A single glutamate on the TIL domain-containing protein from Rotaria sordida met two helices of the starting minibinder at once, hydrogen-bonding to one through its backbone and resting against isoleucines on the other. Every structure and outcome here is a computed prediction, untested by experiment.

Target sequence: MCRFGCFCQDGYVRQSNDTSSPCVKREDCNKTDVPQCGDNEEYQQCGSACPPTCNDFSYPLPKEPQACIAICKPGCFCKKGYFRTNNNQCVQQEKCCTGDNEQYTDCGPACVETCNYVPQVCTEQCVRGCFCQSTDCVRKDNSTGSPCIKREQCSQ

Starting binder: GNNNGGEMSEERREMLRILNRILHILQQILHKLEKDKEARGSKAGQRAKMIVRMLIRIVIMMLEML

Here is the predicted structure of the unmutated complex.
């Protein structure tokens, strides 16, 4: 279907298969040395050695701060505001929480209930990440990736 | 059940859950106040943040007393 700028002028072509992409001269197509990156990715010649991932939000929280070496790497990196999944996709933070009864929260409790523990001492600071969707659900235990289950399921 | 009384009673557990729920609500309120640029720049917003921080401290002290 024709859109604004439906056709490039003679001697120009679309830079990509996206019909909204800019028109460039044919000879300039080969001068864009940008490797083809996947959805929500961008090429960076000097990207972080420690790019953000969805694991930054995974239980247990909070995560220990990690020093990142100041050496950059070329490659396809998630765009700003996107996080790499274990399936190598770049998604927004809300989609990083894939467990049943999980959801992303900008401000969740630093100390969460598990089947065997109800928090008593907790910091004032809330943390962002993946938390149980409702107050009826708790983490099964302290292990990495522990599921959110209903409290009555803890005792069977 | 065969619960031998462990380290806490069911009544204490329920009180802890209630106080933790209150704490979480207060933390979410404070978080919203801190993100609201109009509240950050106003006397009313600064006063609201101070009050909420005080309530958080009170709830934490109540948690520690159980």

That glutamate was Glu124, in a site made almost entirely of loops. The binder had 66 residues, so every residue numbered above 100 belongs to the target. Binder helix 1 made most of the contacts, helped by helix 3. The starting design was the first baseline, and only an improvement replaced it.

The first design changed leucine 16 to valine and arginine 21 to lysine, both on helix 1. Leu16 had rested against Val118 and Gln120, and Arg21 against Thr135. The short version was that binding was likely far worse. No reliable pose emerged. Valine is shorter and less suited to helices, which may have mattered, though neither change was tried alone.

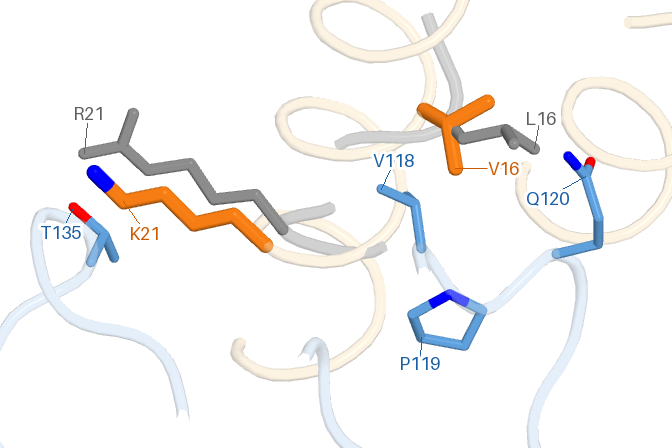
Leucine 16 to valine and arginine 21 to lysine, with old side chains gray, new ones orange, and target Val118, Gln120 and Thr135 blue. Each close-up shows one of several predicted models, with close polar atoms joined by dashes; the text goes by what most predictions agree on, which may be fewer bonds.

Next came leucine 16 to isoleucine, beside Val118 and Gln120, with glutamine 27 to threonine. Gln27, further along helix 1, had hydrogen-bonded to the Glu124 backbone. Predicted affinity fell far below the baseline, and the binder's placement became uncertain. Both replacements branch near the backbone, possibly straining the helix, and threonine probably lacked glutamine's reach.

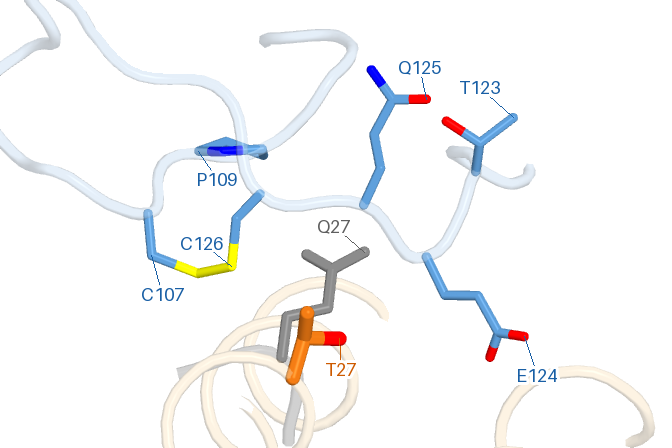
Glutamine 27 to threonine, near target Thr123, Glu124 and Cys126.

Histidine 24 to leucine on helix 1 was paired with leucine 63 to alanine on helix 3. His24 had hydrogen-bonded to the Cys107 backbone and covered Gly108 and Pro109, while the Leu63 backbone bonded to Gln120. In this variant the binder's modelled hold was stronger, and it became the baseline. Leu24 still covered Gly108 and Pro109, and Ala63 met Val121. Elsewhere, Arg13 reached Val118 and Arg57 formed a salt bridge with Glu124. Leucine plausibly suited the nonpolar glycine-proline surface, but either change could have brought the gain.

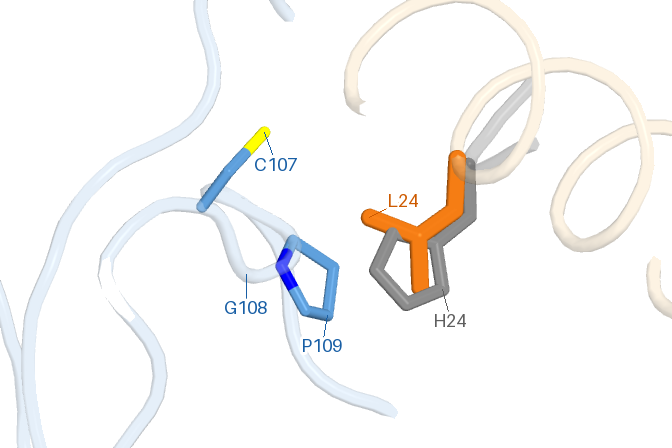
Histidine 24 to leucine, near target Cys107, Gly108 and Pro109.

On that background came leucine 24 to methionine and glutamine 27 to tyrosine. Leu24 had lain on Gly108 and Pro109, while Gln27 by now bonded to the Thr123 and Glu124 backbones and touched Cys126. In short, much poorer binding was expected. Met24 spread onto Cys107 and Cys126, and Tyr27 bonded to the Cys122 backbone, but Ile56, Arg57 and Ile60 all lost Glu124. The bulkier pair may have displaced helix 3.

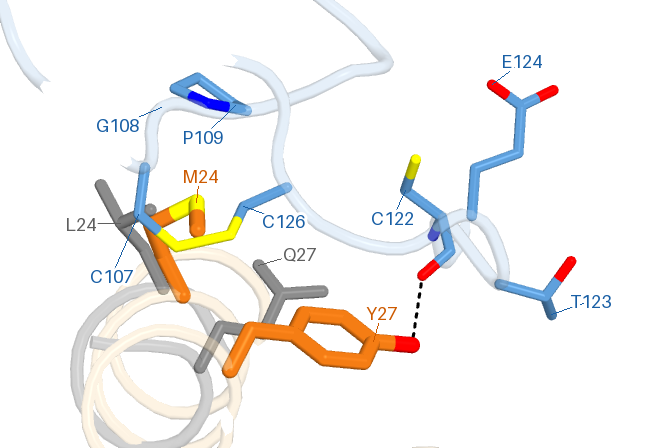
Glutamine 27 to tyrosine and leucine 24 to methionine, near target Pro109, Cys122 and Glu124.

The same positions, facing Pro109 and Glu124, then took leucine 24 to proline and glutamine 27 to histidine. Computed affinity dropped far below the baseline, with no dependable pose. Proline lacks the backbone amide hydrogen that a helix needs, so it may have disrupted helix 1.

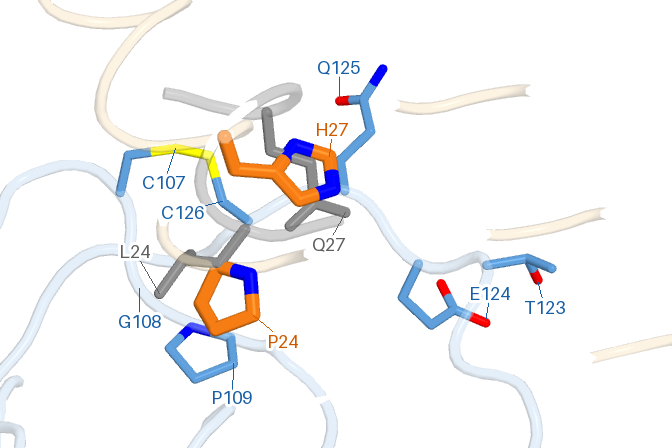
Glutamine 27 to histidine and leucine 24 to proline, near target Pro109, Thr123 and Glu124.

Another design combined arginine 13 to tryptophan, arginine 17 to glutamate and lysine 35 to tyrosine. Both arginines had touched Val118. Arg17 had also formed a salt bridge with Glu113, close to the like-charged Arg151, and Lys35 one with Asp106. The variant's predicted hold was far weaker, and it could not be placed with confidence. Removing the positive partners of both target acids was a plausible cause.

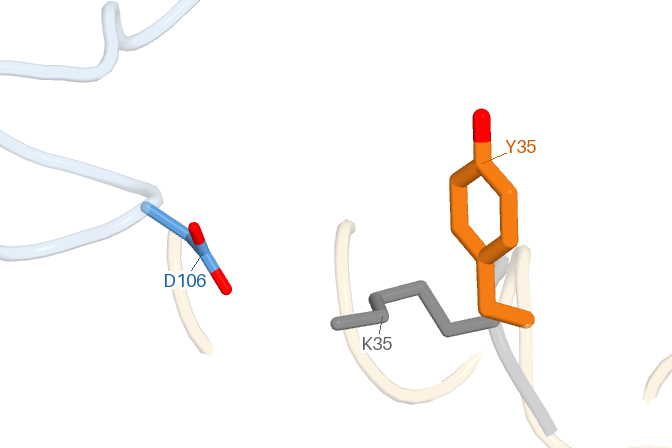
Lysine 35 to tyrosine, laid onto the earlier design's pose beside target Asp106.

Arginine 17 to histidine and leucine 24 to isoleucine altered the partner of Glu113 and the cover over Gly108 and Pro109. The upshot was likely much worse binding. His17 hydrogen-bonded to Glu113 and Arg151, without the salt bridge or the Val118 contact, while Ile24 kept leucine's neighbours. Those hydrogen bonds were perhaps a poor substitute for a long, charged side chain.

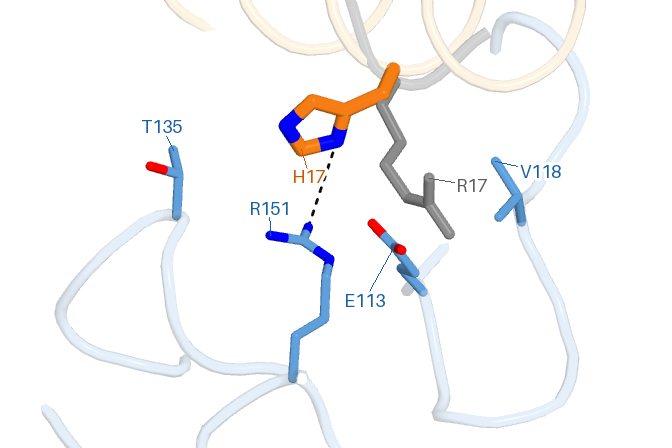
Arginine 17 to histidine, near target Glu113, Val118 and Arg151.

Arginine 17 to lysine came with arginine 57 to lysine, at the salt bridges to Glu113 and Glu124 respectively. Predicted affinity decreased relative to the baseline. Lys17 kept its bridge and the Val118 contact, but Lys57 found no steady partner, Gln27 lost Thr123 and Cys126, and His31 left Asp106. Conserving charge was apparently not enough at one or both positions.

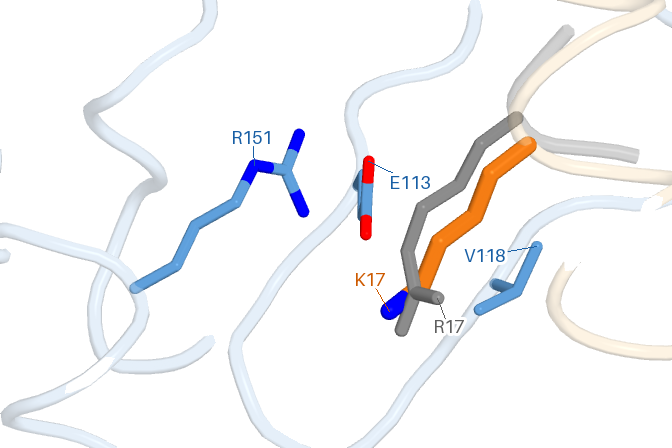
Arginine 17 to lysine, near target Glu113, Val118 and Arg151.

Then came arginine 17 to tyrosine, opposite Glu113, and histidine 31 to tyrosine, where the histidine had leaned on Asp106 and Cys107. Here the binder's computed hold was much weaker. Tyr31 kept those neighbours, but Tyr17 only grazed Glu113, Thr135 and Arg151. Gln27 lost its bond to Thr123, and Ile56 and Arg57 left Glu124. A rigid, neutral ring at position 17 probably could not stand in for arginine.

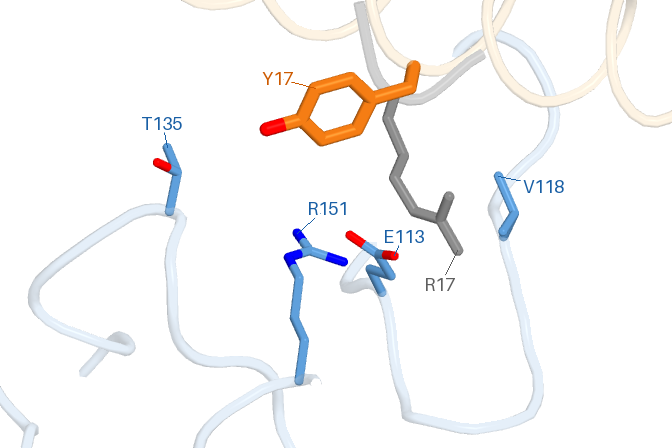
Arginine 17 to tyrosine, near target Glu113, Thr135 and Arg151.

Leucine 23 to aspartate was tried with lysine 35 to phenylalanine. Leu23, on helix 1, had sat against Val121, and Lys35 had paired with Asp106. Put briefly, binding was likely far worse. There was no trustworthy pose, but putting a charge against valine and removing one beside aspartate could each have been costly.

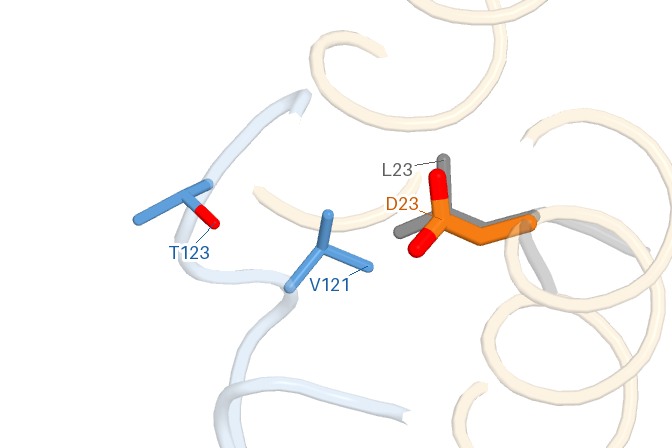
Leucine 23 to aspartate, laid onto the earlier design's pose beside target Val121 and Thr123.

Arginine 17 to glutamine, opposite Glu113, was joined by isoleucine 56 to valine and isoleucine 60 to lysine on helix 3. Both isoleucines had rested on Glu124, and Ile60 on Val121 too. Modelled affinity fell below the baseline. Gln17 hydrogen-bonded to Glu113 and kept Val118, but Val56 made no lasting contact, Lys60 merely brushed Thr123, and the Arg57 bridge disappeared. The lost charge at 17 and looser helix 3 packing may both have contributed.

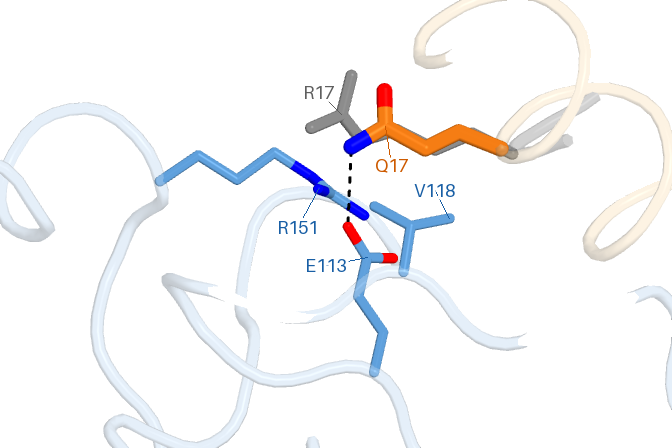
Arginine 17 to glutamine, near target Glu113, Val118 and Arg151.

The next design changed leucine 24 to phenylalanine, over Gly108 and Pro109, and arginine 57 to isoleucine, at the Glu124 bridge. Its hold was predicted to be far weaker, and its position was unresolved. Phenylalanine may have been too bulky, and isoleucine had no charge to offer the glutamate.

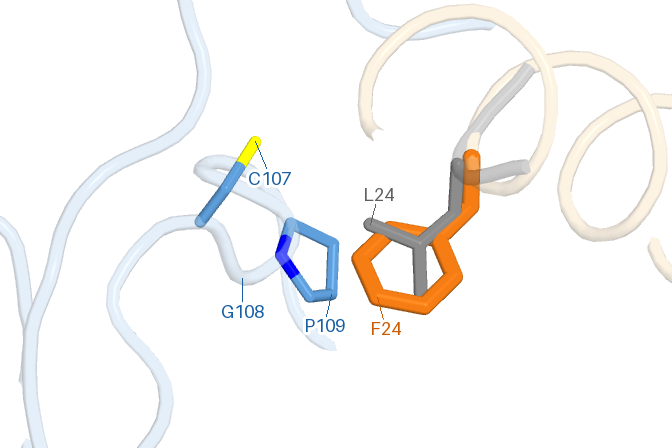
Leucine 24 to phenylalanine, near target Cys107, Gly108 and Pro109.

Arginine 17 to valine and histidine 31 to alanine replaced the partner of Glu113 and the ring against Asp106 and Cys107. In brief, much worse binding was expected, and no convincing complex formed. Both side chains were probably too short to reach the old partners.

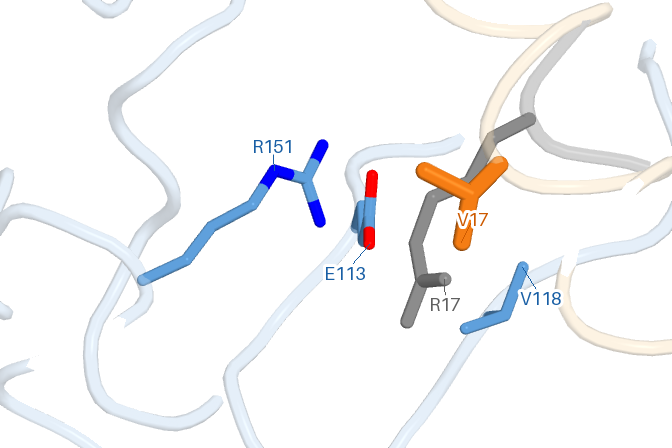
Arginine 17 to valine, near target Glu113, Val118 and Arg151.

Leucine 24 to histidine, glutamine 27 to arginine and isoleucine 29 to methionine came together. Leu24 had covered Gly108 and Pro109, Gln27 had bonded to Thr123 and Glu124, and Ile29 had no regular target partner. Computed affinity roughly matched the baseline, which was retained. His24 kept the same neighbours, Met29 remained uninvolved, and Arg27 bonded to the Cys122 and Glu124 backbones. Asn20 gained a bond to Cys122 while Ile56 and Arg57 left Glu124, so gains and losses perhaps cancelled.

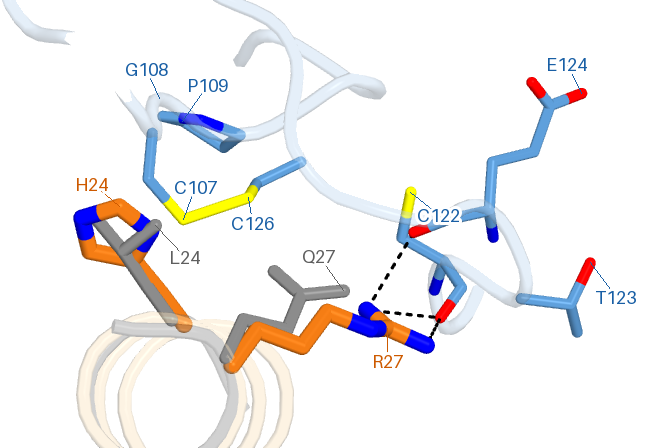
Glutamine 27 to arginine and leucine 24 to histidine, near target Pro109, Cys122 and Glu124.

Arginine 13 to lysine, against Val118, accompanied glutamine 27 to lysine, at the Thr123 and Glu124 backbones. This variant's predicted hold was stronger, making it the baseline. Lys13 stayed on Val118, and Lys27 bonded to the Cys122 and Glu124 backbones. Asn20 gained the Gln120 backbone and Ile60 moved to Thr123, although helix 3 lost its Glu124 contacts. A long, flexible hydrogen-bond donor seemed to suit this loop, but the contacts did not clearly explain the gain.

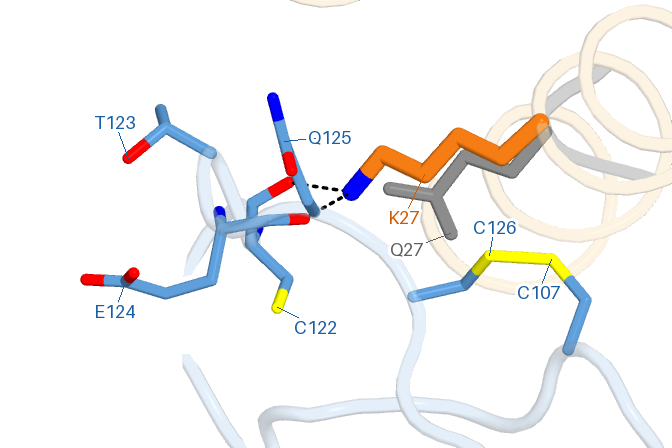
Glutamine 27 to lysine, near target Cys122, Thr123 and Glu124.

From there came glycine 5 to asparagine, lysine 27 to glutamine and glutamate 64 to methionine. Gly5, in the binder's N-terminal loop, had made no steady contact, Lys27 had bonded to Cys122 and Glu124, and Glu64 on helix 3 had grazed Val121. The upshot was likely better binding, and all three changes were kept. Asn5 lay against Tyr117 and hydrogen-bonded to the Val118 backbone, while Met64 only brushed Gln120 and Val121. Gln27 recovered its earlier backbone bonds, and Ile56 and Arg57 returned to Glu124. The wider footprint plausibly helped, though no change was isolated.

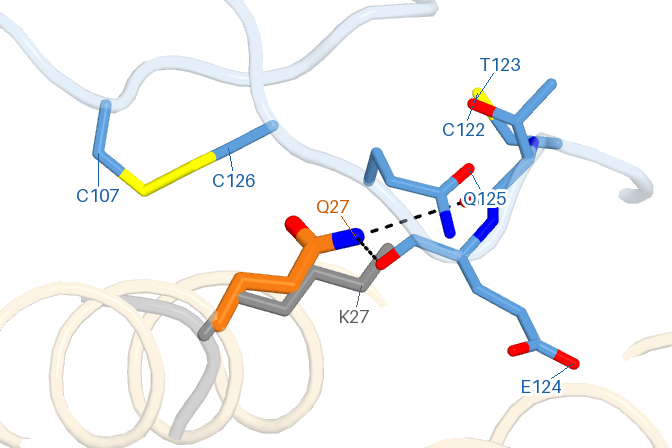
Lysine 27 to glutamine, near target Thr123, Glu124 and Cys126.

Another design changed asparagine 5 to methionine, glutamine 27 to glutamate and arginine 57 to glutamate. Asn5 had met Tyr117 and Val118, Gln27 the Thr123 and Glu124 backbones, and Arg57 the Glu124 side chain. Predicted affinity decreased steeply, leaving no credible pose. Two new negative charges near Glu124 probably repelled it.

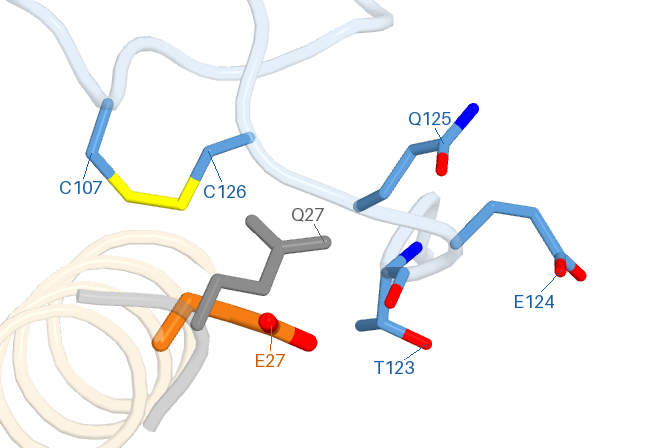
Glutamine 27 to glutamate, near target Thr123, Glu124 and Cys126.

The best design carried glycine 5 to asparagine, arginine 13 to lysine, histidine 24 to leucine, leucine 63 to alanine and glutamate 64 to methionine. It was predicted to bind far better than the start, with a confidently modelled interface.

Final binder: GNNNNGEMSEERKEMLRILNRILLILQQILHKLEKDKEARGSKAGQRAKMIVRMLIRIVIMMAMML

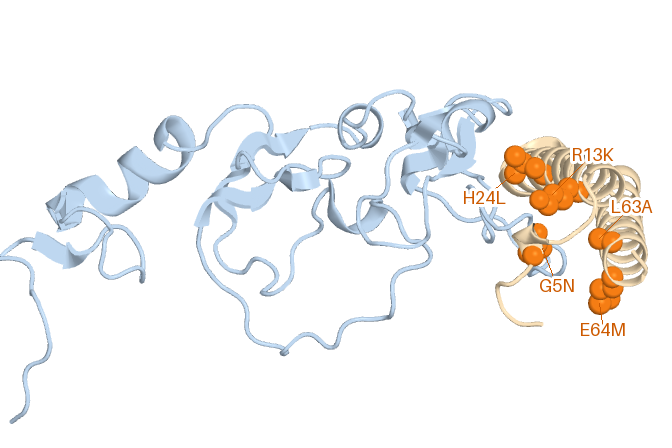
The whole final complex, with the target pale blue, the binder pale orange, and side chains that differ from the start as orange spheres.

The predictions favored a helix 1 that answered the target's acids, with Arg17 at Glu113 and Lys35 at Asp106, and laid leucines 16, 23 and 24 on Val118, Val121 and Pro109. Position 27 suited a flexible hydrogen-bond donor for the backbone around Glu124: glutamine, lysine or arginine. Helix 3 did best with Ile56, Arg57 and Ile60 around that glutamate, while Asn5, Asn20 and Gln28 added bonds to exposed target backbone. Since changes always came in groups, each preference remained an inference. The predictions disfavored replacing Arg17, acids at 23, 27 or 57, rings at 27, and proline or beta-branched residues along the contact face of helix 1.